Antibody Fv variants against Helicobacter exodeoxyribonuclease VII small subunit

The target is the exodeoxyribonuclease VII small subunit from Helicobacter: MNKNKKNDNIKSDSFEDHLMIVQQYIEKLGDENITLHQSMEFYKEGMQTLKKAQKMLEDAKIRCQELKAQFDEQVDKKEV

The starting Fv (chains numbered sequentially; H: marks heavy, L: light, and target residues have no prefix): VH: QVQLQESGPGLVKPSETLSLTCTVSGFSISDYDHHWVRQAPGKGLEWLGVIDRDGDTEYNTPFTSRLTISVDTSKNQFSLKLSSVTAADTAVYYCARGDLGASPHWGQGTLVTVSS VL: EIVLTQSPDFQSVTPKEKVTITCRASQSVYIFLHWYQQKPDQSPKLLIKHGDSLVSGIPSRFSGSGSGTDFTLTINSLEAEDAATYYCQQTSWYPFTFGQGTKLEIK

Structure prediction before any mutation:
């Protein structure tokens, strides 16, 4: 089951989901039966997934900056 | 909107090359992995291969000597060529876009019949 | 090559009942196991990804569980529109493979 069991009707890929997938690729890279070719492919897939997670962090940072500006504007209007 | 559409001849003669094209829209083809999957009439799904974002390919074992998957980014298309076909290659062929291993987007499928 | 064995191959089910379909992998596929629904003359439709993650737009009566080698798809109160063939797919190891399929019919 996922982290939000029961009544989780729609689930978008979260940052935490991407990190979980990266962790699974790391575990696969440690598999004793892994070949060099498979290692190169799983490394690439893990890095691809990590880059998606990094993009999500970048977007969140921008959104936080926007929200902070909105919040600071409202506080200034009400108290100052 | 994400869309994939298979196109190509529906009839191919034995020993010839089956050639299909998947035209994509609503996304940049170079940002995702792309798969070919087929299904013989009344049978299950069979994964044929993938071309990844870097243009590297992986093929299912029975097809390594006769399957080529390629991409044309300028046309937003990727292609399948399967050489030396027999009646056993008669199937519905699907193209699909991969996302973290899963395939959330598929074409409608195109039936290819191998017959004299 | 990873063999995925689904059970059952076929099931005829009364509406509103719970249906369980299993997929057993011949070796660990970690969480890289996905479930698809296919209706006659249609493309496969992704339902569950990475073992237990419900895809956006799929009804909540569908759920998935498992990791490693043993995976389950559950339909909690079957509806007439759920009559279809269901496939599991692993994408942990090349070549990627599908299970043989489970056909559900409505009584």
């Amino acid at each position: 089951m996922n982290k939000n069991k029961k009544n989780d009707n729609i689930k978008s890929d979260s940052f935490e989901d991407h990190l979980m997938i990266v962790q699974q690729y790391i575990e696969k890279l440690g598999d004793e039966n892994i070949t060099l070719h498979q290692s190169m492919e799983f490394y690439k897939e893990g890095m691809q997934t990590l880059k998606k997670a990094q993009k999500m962090l970048e977007d969140a940072k921008i959104r936080c900056q926007e929200l902070k500006a909105q919040f600071d504007e409202q506080v200034d209007k009400k108290e100052v | 909107q994400v869309q994939l559409q298979e196109s190509g001849p529906g009839l191919v003669k034995p020993s010839e090359t089956l050639s299909l094209t998947c035209t994509v829209s609503g996304f940049s083809i170079s940002d995702y992995d792309h798969h070919w999957v087929r299904q013989a009439p009344g049978k299950g799904l069979e994964w044929l291969g993938v071309i990844d974002r870097d243009g590297d390919t992986e093929y299912n074992t029975p097809f390594t000597s006769r399957l080529t998957i390629s991409v044309d980014t300028s046309k937003n298309q990727f292609s399948l060529k399967l050489s030396s076909v027999t009646a056993a290659d008669t199937a519905v062929y699907y193209c699909a876009r991969g996302d973290l291993g899963a395939s959330p987007h598929w074409g409608q499928g195109t039936l290819v019949t191998v017959s004299s | 090559e990873i063999v995925l064995t689904q059970s059952p191959d076929f099931q005829s089910v009364t509406p509103k009942e719970k249906v369980t379909i299993t997929c057993r992998a011949s070796q660990s596929v970690y969480i890289f196991l996905h479930w698809y629904q296919q209706k006659p003359d249609q493309s496969p439709k992704l339902l569950i990804k990475h073992g237990d993650s419900l895809v956006s737009g799929i009804p909540s009566r569908f759920s998935g569980s498992g990791s490693g080698t043993d995976f389950t798809l559950t339909i909690n109160s079957l509806e007439a529109e759920d009559a279809a063939t269901y496939y599991c797919q692993q994408t942990s190891w090349y070549p990627f493979t599908f299970g043989q399929g489970t056909k559900l019919e409505i009584k």

All structures and binding effects described here come from a prediction model, not from laboratory measurements.

1. H:D56W replaces a CDR-H2 aspartate that forms a salt bridge with K44. Predicted binding is about the same, so the starting design remains the baseline. The pose shifts, and the tryptophan lies against H37 and hydrogen-bonds to it. These contacts may offset the lost salt bridge.

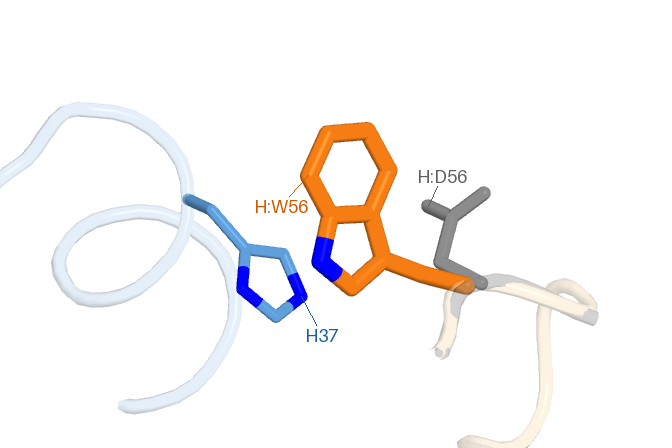
H:D56W near H37, with the old binder laid onto the new pose, the old side chain gray, the new one orange and the target residue blue. Here and below, any dashes link polar atoms that lie close in one sampled model; the text follows the consensus of the predictions, so the two can differ.

2. L:H50F changes a CDR-L2 histidine that rests against I21. The variant is predicted to bind worse and is dropped. Phenylalanine touches the same residue, so the contacts do not explain the decline.

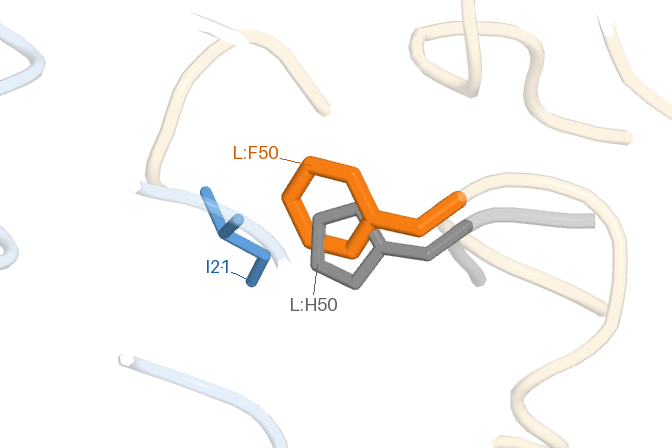
L:H50F beside target residue I21.

3. H:E58Y replaces a CDR-H2 glutamate that hydrogen-bonds to H37 and sits near the similarly charged E41. It is predicted to strengthen binding and becomes the baseline. Tyrosine hydrogen-bonds to E41, while L:W93 gains contact with H37 and E41, and L:I31 with I21. Exchanging charge repulsion for a hydrogen bond is the likely benefit.

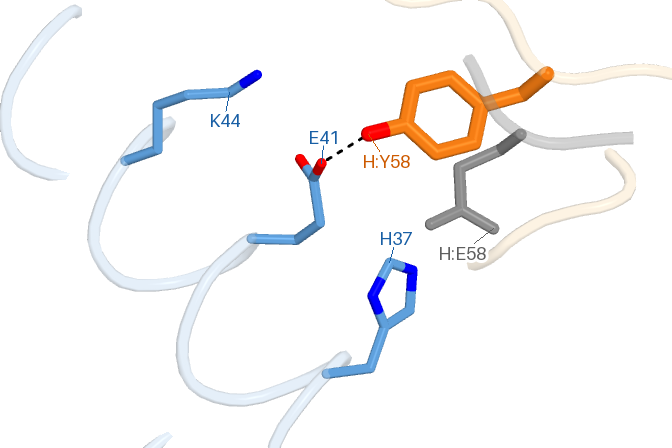
H:E58Y with target residues H37, E41 and K44.

4. H:H105Y alters a CDR-H3 histidine that has no consistent contact with the target. The variant is about level by the score, and the baseline stays. Tyrosine only grazes N9, in a target loop, which is probably too little to matter.

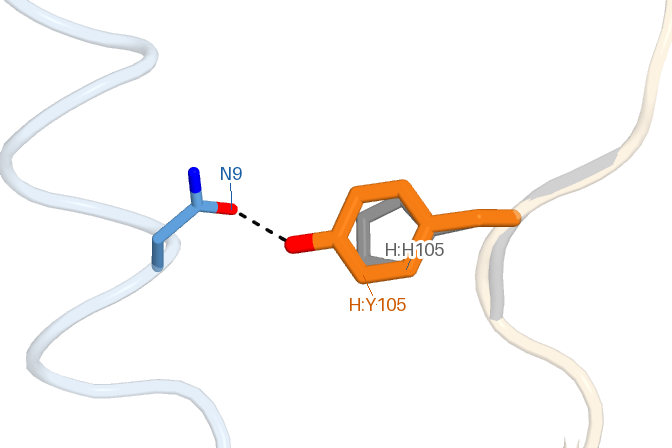
H:H105Y near N9, with the old binder superimposed on the new pose.

5. H:Y58R+H:L100Y+L:W93H changes the tyrosine bonded to E41, the leucine against H18 and T49, and the tryptophan covering H37, Q38, E41 and F42. The combination is predicted to bind far more weakly and is discarded. H:R58 forms a salt bridge with E41, and H:Y100 hydrogen-bonds to H18 while touching T49 and K52. L:H93 keeps only F42, however, and H:D99 loses its salt bridge to K52. The smaller ring at L:93 plausibly contributes, though the mutations cannot be separated here.

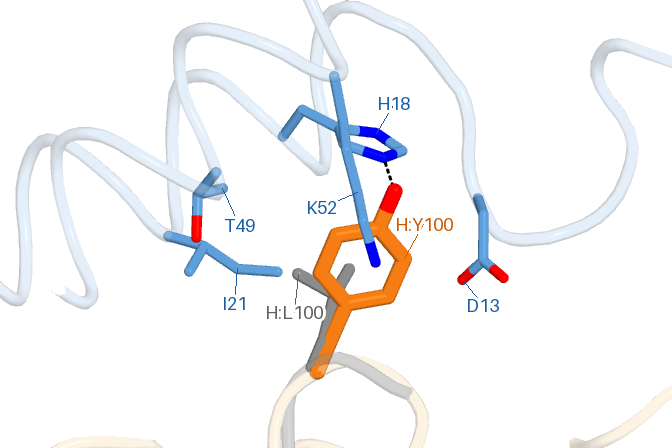
H:L100Y among target residues D13, H18, I21, T49 and K52.

6. L:K49Y replaces a framework lysine that makes a salt bridge with D13. It is predicted to destabilize the complex greatly and is not kept. In a shifted pose, the tyrosine meets I10, and L:W93 loses H37 and E41. New nonpolar contact apparently cannot make up for the missing charge pair and the rearrangement.

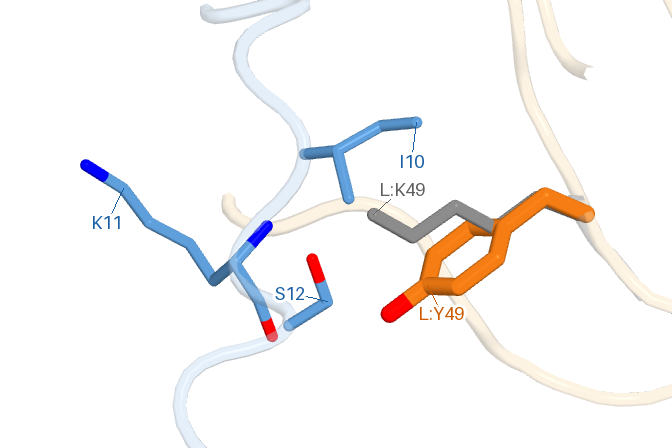
L:K49Y near I10, K11 and S12, with the old binder overlaid on the new pose.

7. H:Y58N+L:K49P+L:L54V alters residues that contact E41, D13 and N9, respectively. The result is inferior by the score, so the baseline holds. None of the new side chains keeps a steady hold on the target, and L:W93 again loses H37 and E41. Giving up the hydrogen bond and the salt bridge together is a likely cause.

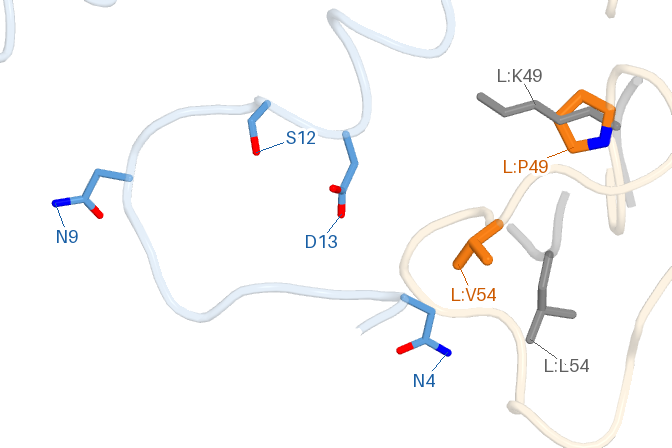
L:K49P and L:L54V with target residues N4, N9, S12 and D13.

8. H:G101K adds a side chain at a CDR-H3 glycine with no persistent target contact. This variant is predicted to bind more tightly and is carried forward along with H:E58Y. The lysine forms a salt bridge with E45, and H:L100 picks up D13, D17 and I21, although H:D99 loses its bridge to K52. A positive charge probably suits this spot because E41 and E45, one helical turn apart, form an acidic patch.

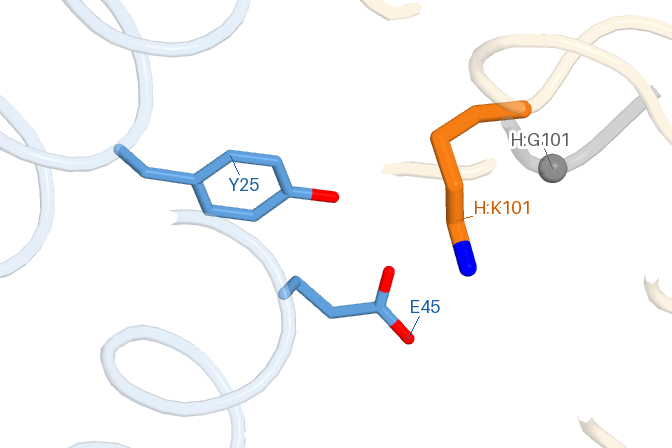
H:G101K with target residues Y25 and E45.

9. L:I31L swaps a CDR-L1 isoleucine touching M20 and Q24 for its isomer. Predicted binding is essentially unchanged, and isoleucine stays. Leucine reaches the same two residues and adds a backbone hydrogen bond with Q24, suggesting that either branching pattern fits.

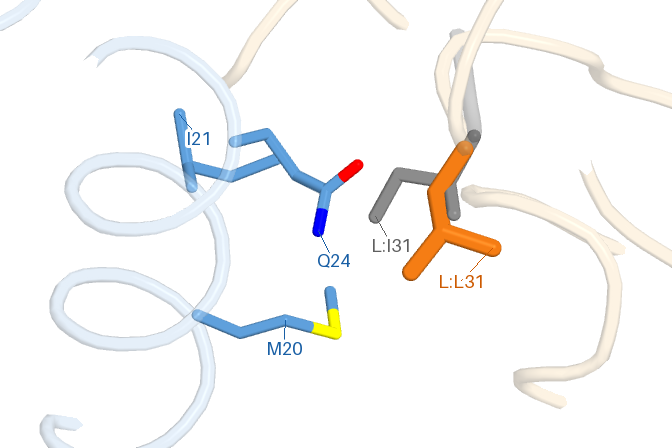
L:I31L beside M20, I21 and Q24 of the target.

10. L:W93S replaces the CDR-L3 tryptophan that spans H37, Q38, E41 and F42. The mutation is predicted to weaken binding and is set aside. Serine merely brushes K28 and F42, and H:R53 loses its contacts with E45 and Q48. So small a side chain presumably leaves much of this helical surface uncovered.

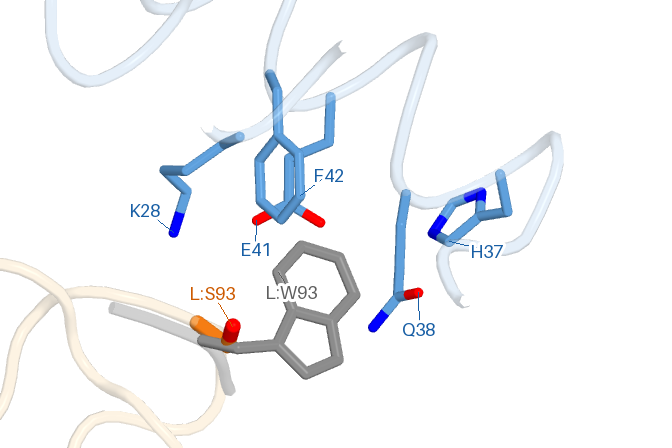
L:W93S with target residues K28, H37, Q38, E41 and F42.

11. L:Y30W+L:I31Q+L:Y94K changes two light-chain loops. L:Y30 lies against E27 and K28 and hydrogen-bonds to D31, L:I31 touches M20 and Q24, and L:Y94 touches E41. The variant is predicted to bind far worse, leaving the baseline in place. L:W30 contacts K28 and D31 without the hydrogen bond, and L:Q31 keeps Q24 but not M20. L:K94 forms salt bridges with E41 and E45, while H:Y58 loses its bond to E41. The losses seem to outweigh the new charge pairs, but no single mutation can be blamed.

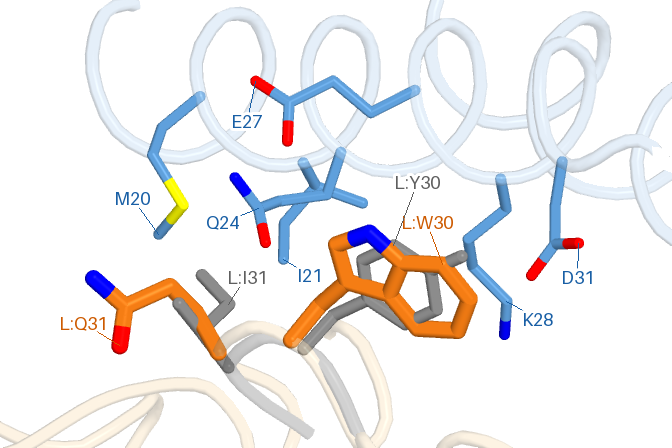
L:Y30W and L:I31Q along the target stretch that includes M20, Q24, E27, K28 and D31.

12. L:W93D puts an acid in place of the tryptophan over H37, Q38, E41 and F42. It is predicted to bind more weakly, so tryptophan is retained. Aspartate pairs with K28 but gives up the ring's packing, and the links from H:R53 to E45 and H:Y58 to E41 disappear. Together with the serine result, this suggests that broad surface coverage matters more here than a salt bridge.

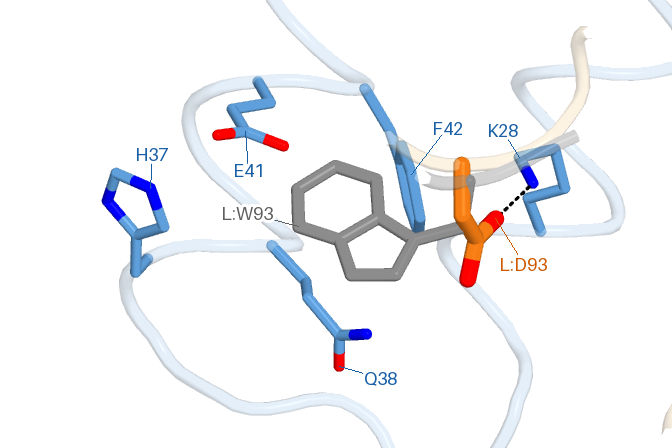
L:W93D amid target residues K28, H37, Q38, E41 and F42.

13. H:D52R+H:R53Y+L:K49N replaces three charged residues. H:D52 pairs with K44 close to E41 and E45, H:R53 engages E45 and Q48, and L:K49 pairs with D13. The set is predicted to destabilize the complex and is not adopted. The pose moves, with H:R52 bridging to E41 and E45 but lying near the positive K44, and H:Y53 resting on K44 and Q48. L:N49 has no lasting contact. Losing the D13 bridge may contribute, as in trials 6 and 7.

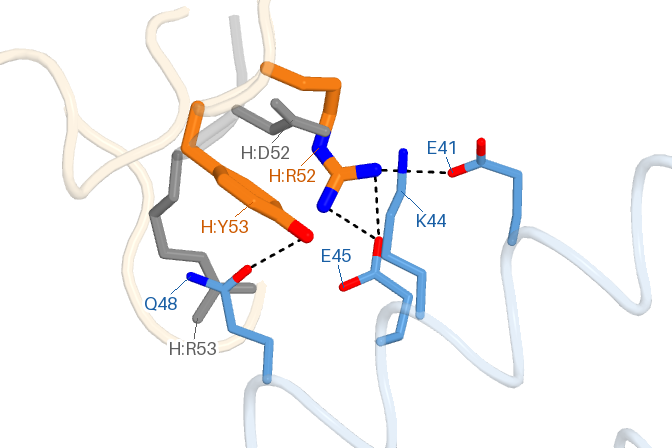
H:D52R and H:R53Y with target residues E41, K44, E45 and Q48.

14. L:Y30R replaces the tyrosine that sits against E27 and K28 and hydrogen-bonds to D31. By the score it is far inferior, and the baseline is unchanged. The prediction yields no reliable placement for this variant, so the arginine's contacts and the reason for the drop are unknown.

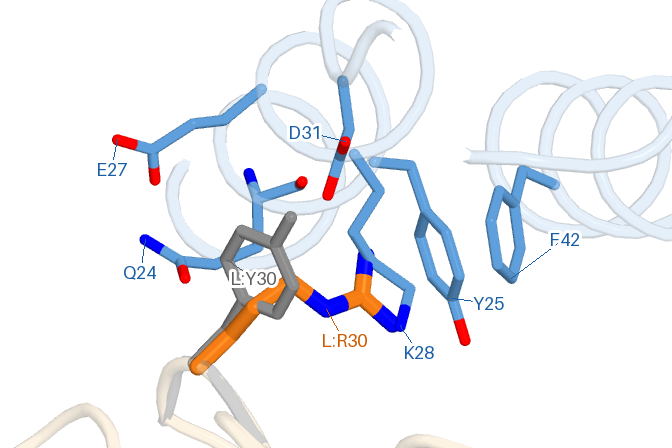
L:Y30R laid onto the earlier design's pose, near target residues including E27, K28 and D31.

15. H:R53S shortens the CDR-H2 arginine that forms a salt bridge with E45 and a hydrogen bond with Q48. Predicted binding hardly moves, and the baseline keeps arginine. Serine makes only glancing contact with Q48, while H:D54 gains packing against K44. The arginine's interactions may be worth little overall, since polar groups must shed water to form them.

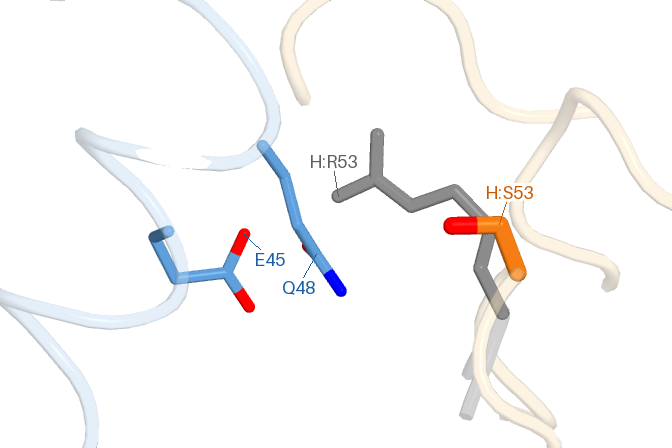
H:R53S next to target residues E45 and Q48.

16. H:D52E+H:D99Y+H:H105Y changes the aspartate paired with K44, an aspartate near the negative D13, and a histidine with no regular target partner. The combination is predicted to bind better and becomes the baseline. H:E52 keeps the same charged neighbours, H:Y99 lies against D13 and hydrogen-bonds to H18, and H:Y105 meets I10. H:Y58 also gains a hydrogen bond to H37. Relieving repulsion at H:99 is a plausible explanation, especially as H:H105Y alone is neutral on an earlier baseline, but no trial isolates it.

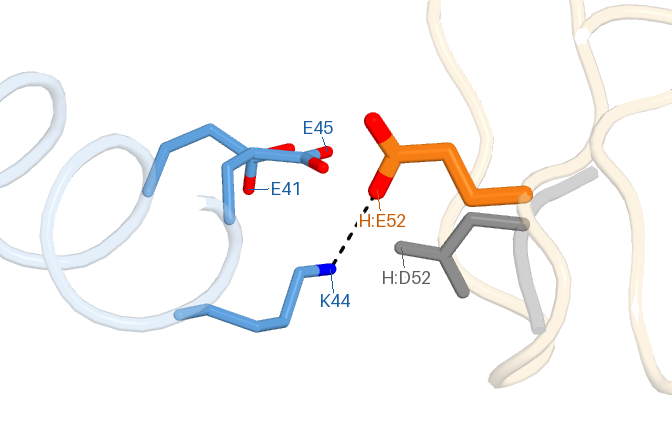
H:D52E with target residues E41, K44 and E45.

17. H:E52D+H:Y99E+H:K101R alters the glutamate paired with K44, the tyrosine on D13 and H18, and the lysine paired with E45. It is predicted to weaken binding sharply and is rejected. H:D52 retains the K44 bridge, H:E99 returns a negative charge to the vicinity of D13, and H:R101 engages Y25 and E41 instead of E45. Renewed repulsion and the lost H18 and E45 contacts could all play a part.

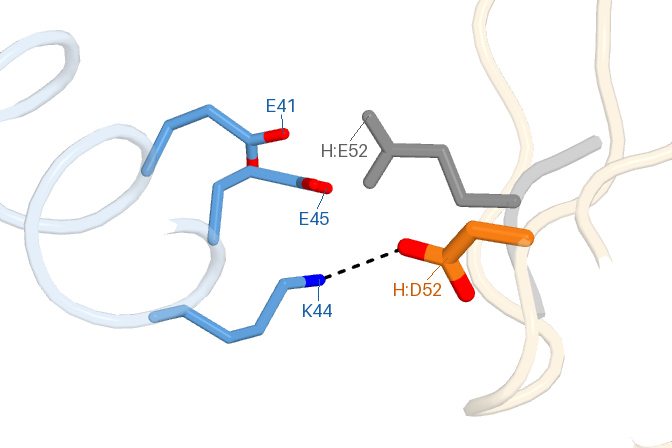
H:E52D beside E41, K44 and E45 of the target.

The best design overall comes from trial 16 and carries H:D52E+H:E58Y+H:D99Y+H:G101K+H:H105Y. It is predicted to bind far better than the start, with a confidently modelled interface.

Its sequence is: VH: QVQLQESGPGLVKPSETLSLTCTVSGFSISDYDHHWVRQAPGKGLEWLGVIERDGDTYYNTPFTSRLTISVDTSKNQFSLKLSSVTAADTAVYYCARGYLKASPYWGQGTLVTVSS VL: EIVLTQSPDFQSVTPKEKVTITCRASQSVYIFLHWYQQKPDQSPKLLIKHGDSLVSGIPSRFSGSGSGTDFTLTINSLEAEDAATYYCQQTSWYPFTFGQGTKLEIK

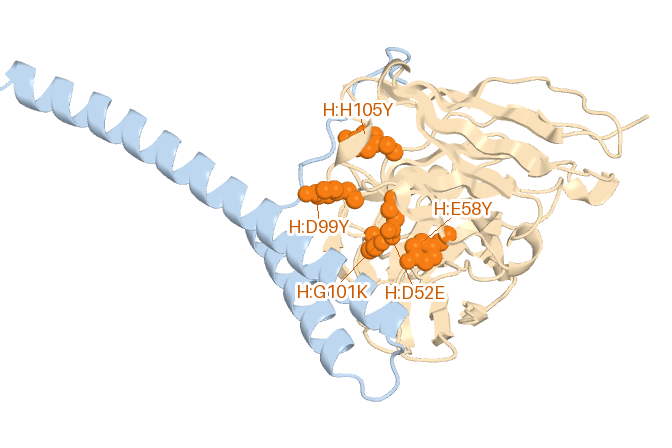
The whole final complex, with the target pale blue, the binder pale orange and the side chains that differ from the start as orange spheres.

Against this target, the predictions favor a heavy chain that complements the acidic E41 and E45 patch. The clearest evidence, from single mutations, is for a neutral, hydrogen-bonding tyrosine at H:58 and a lysine at H:101. Tyrosines at H:99, facing D13 and H18, and at H:105, facing I10, are favored only as part of a combination. Acids at H:52, H:54 and H:56 surround K44, although H:56 tolerates tryptophan, just as H:53 tolerates serine and L:31 leucine.

On the light chain, the predictions favor keeping lysine at L:49 for D13, the large tryptophan ring at L:93 over Q38, E41 and F42, tyrosine at L:30 against E27 and K28, and histidine rather than phenylalanine at L:50. They argue against acids at H:58 and probably H:99, smaller side chains at L:93, and any loss of the D13 charge pair. Trading an aromatic side chain's broad contact for a new salt bridge is also disfavored.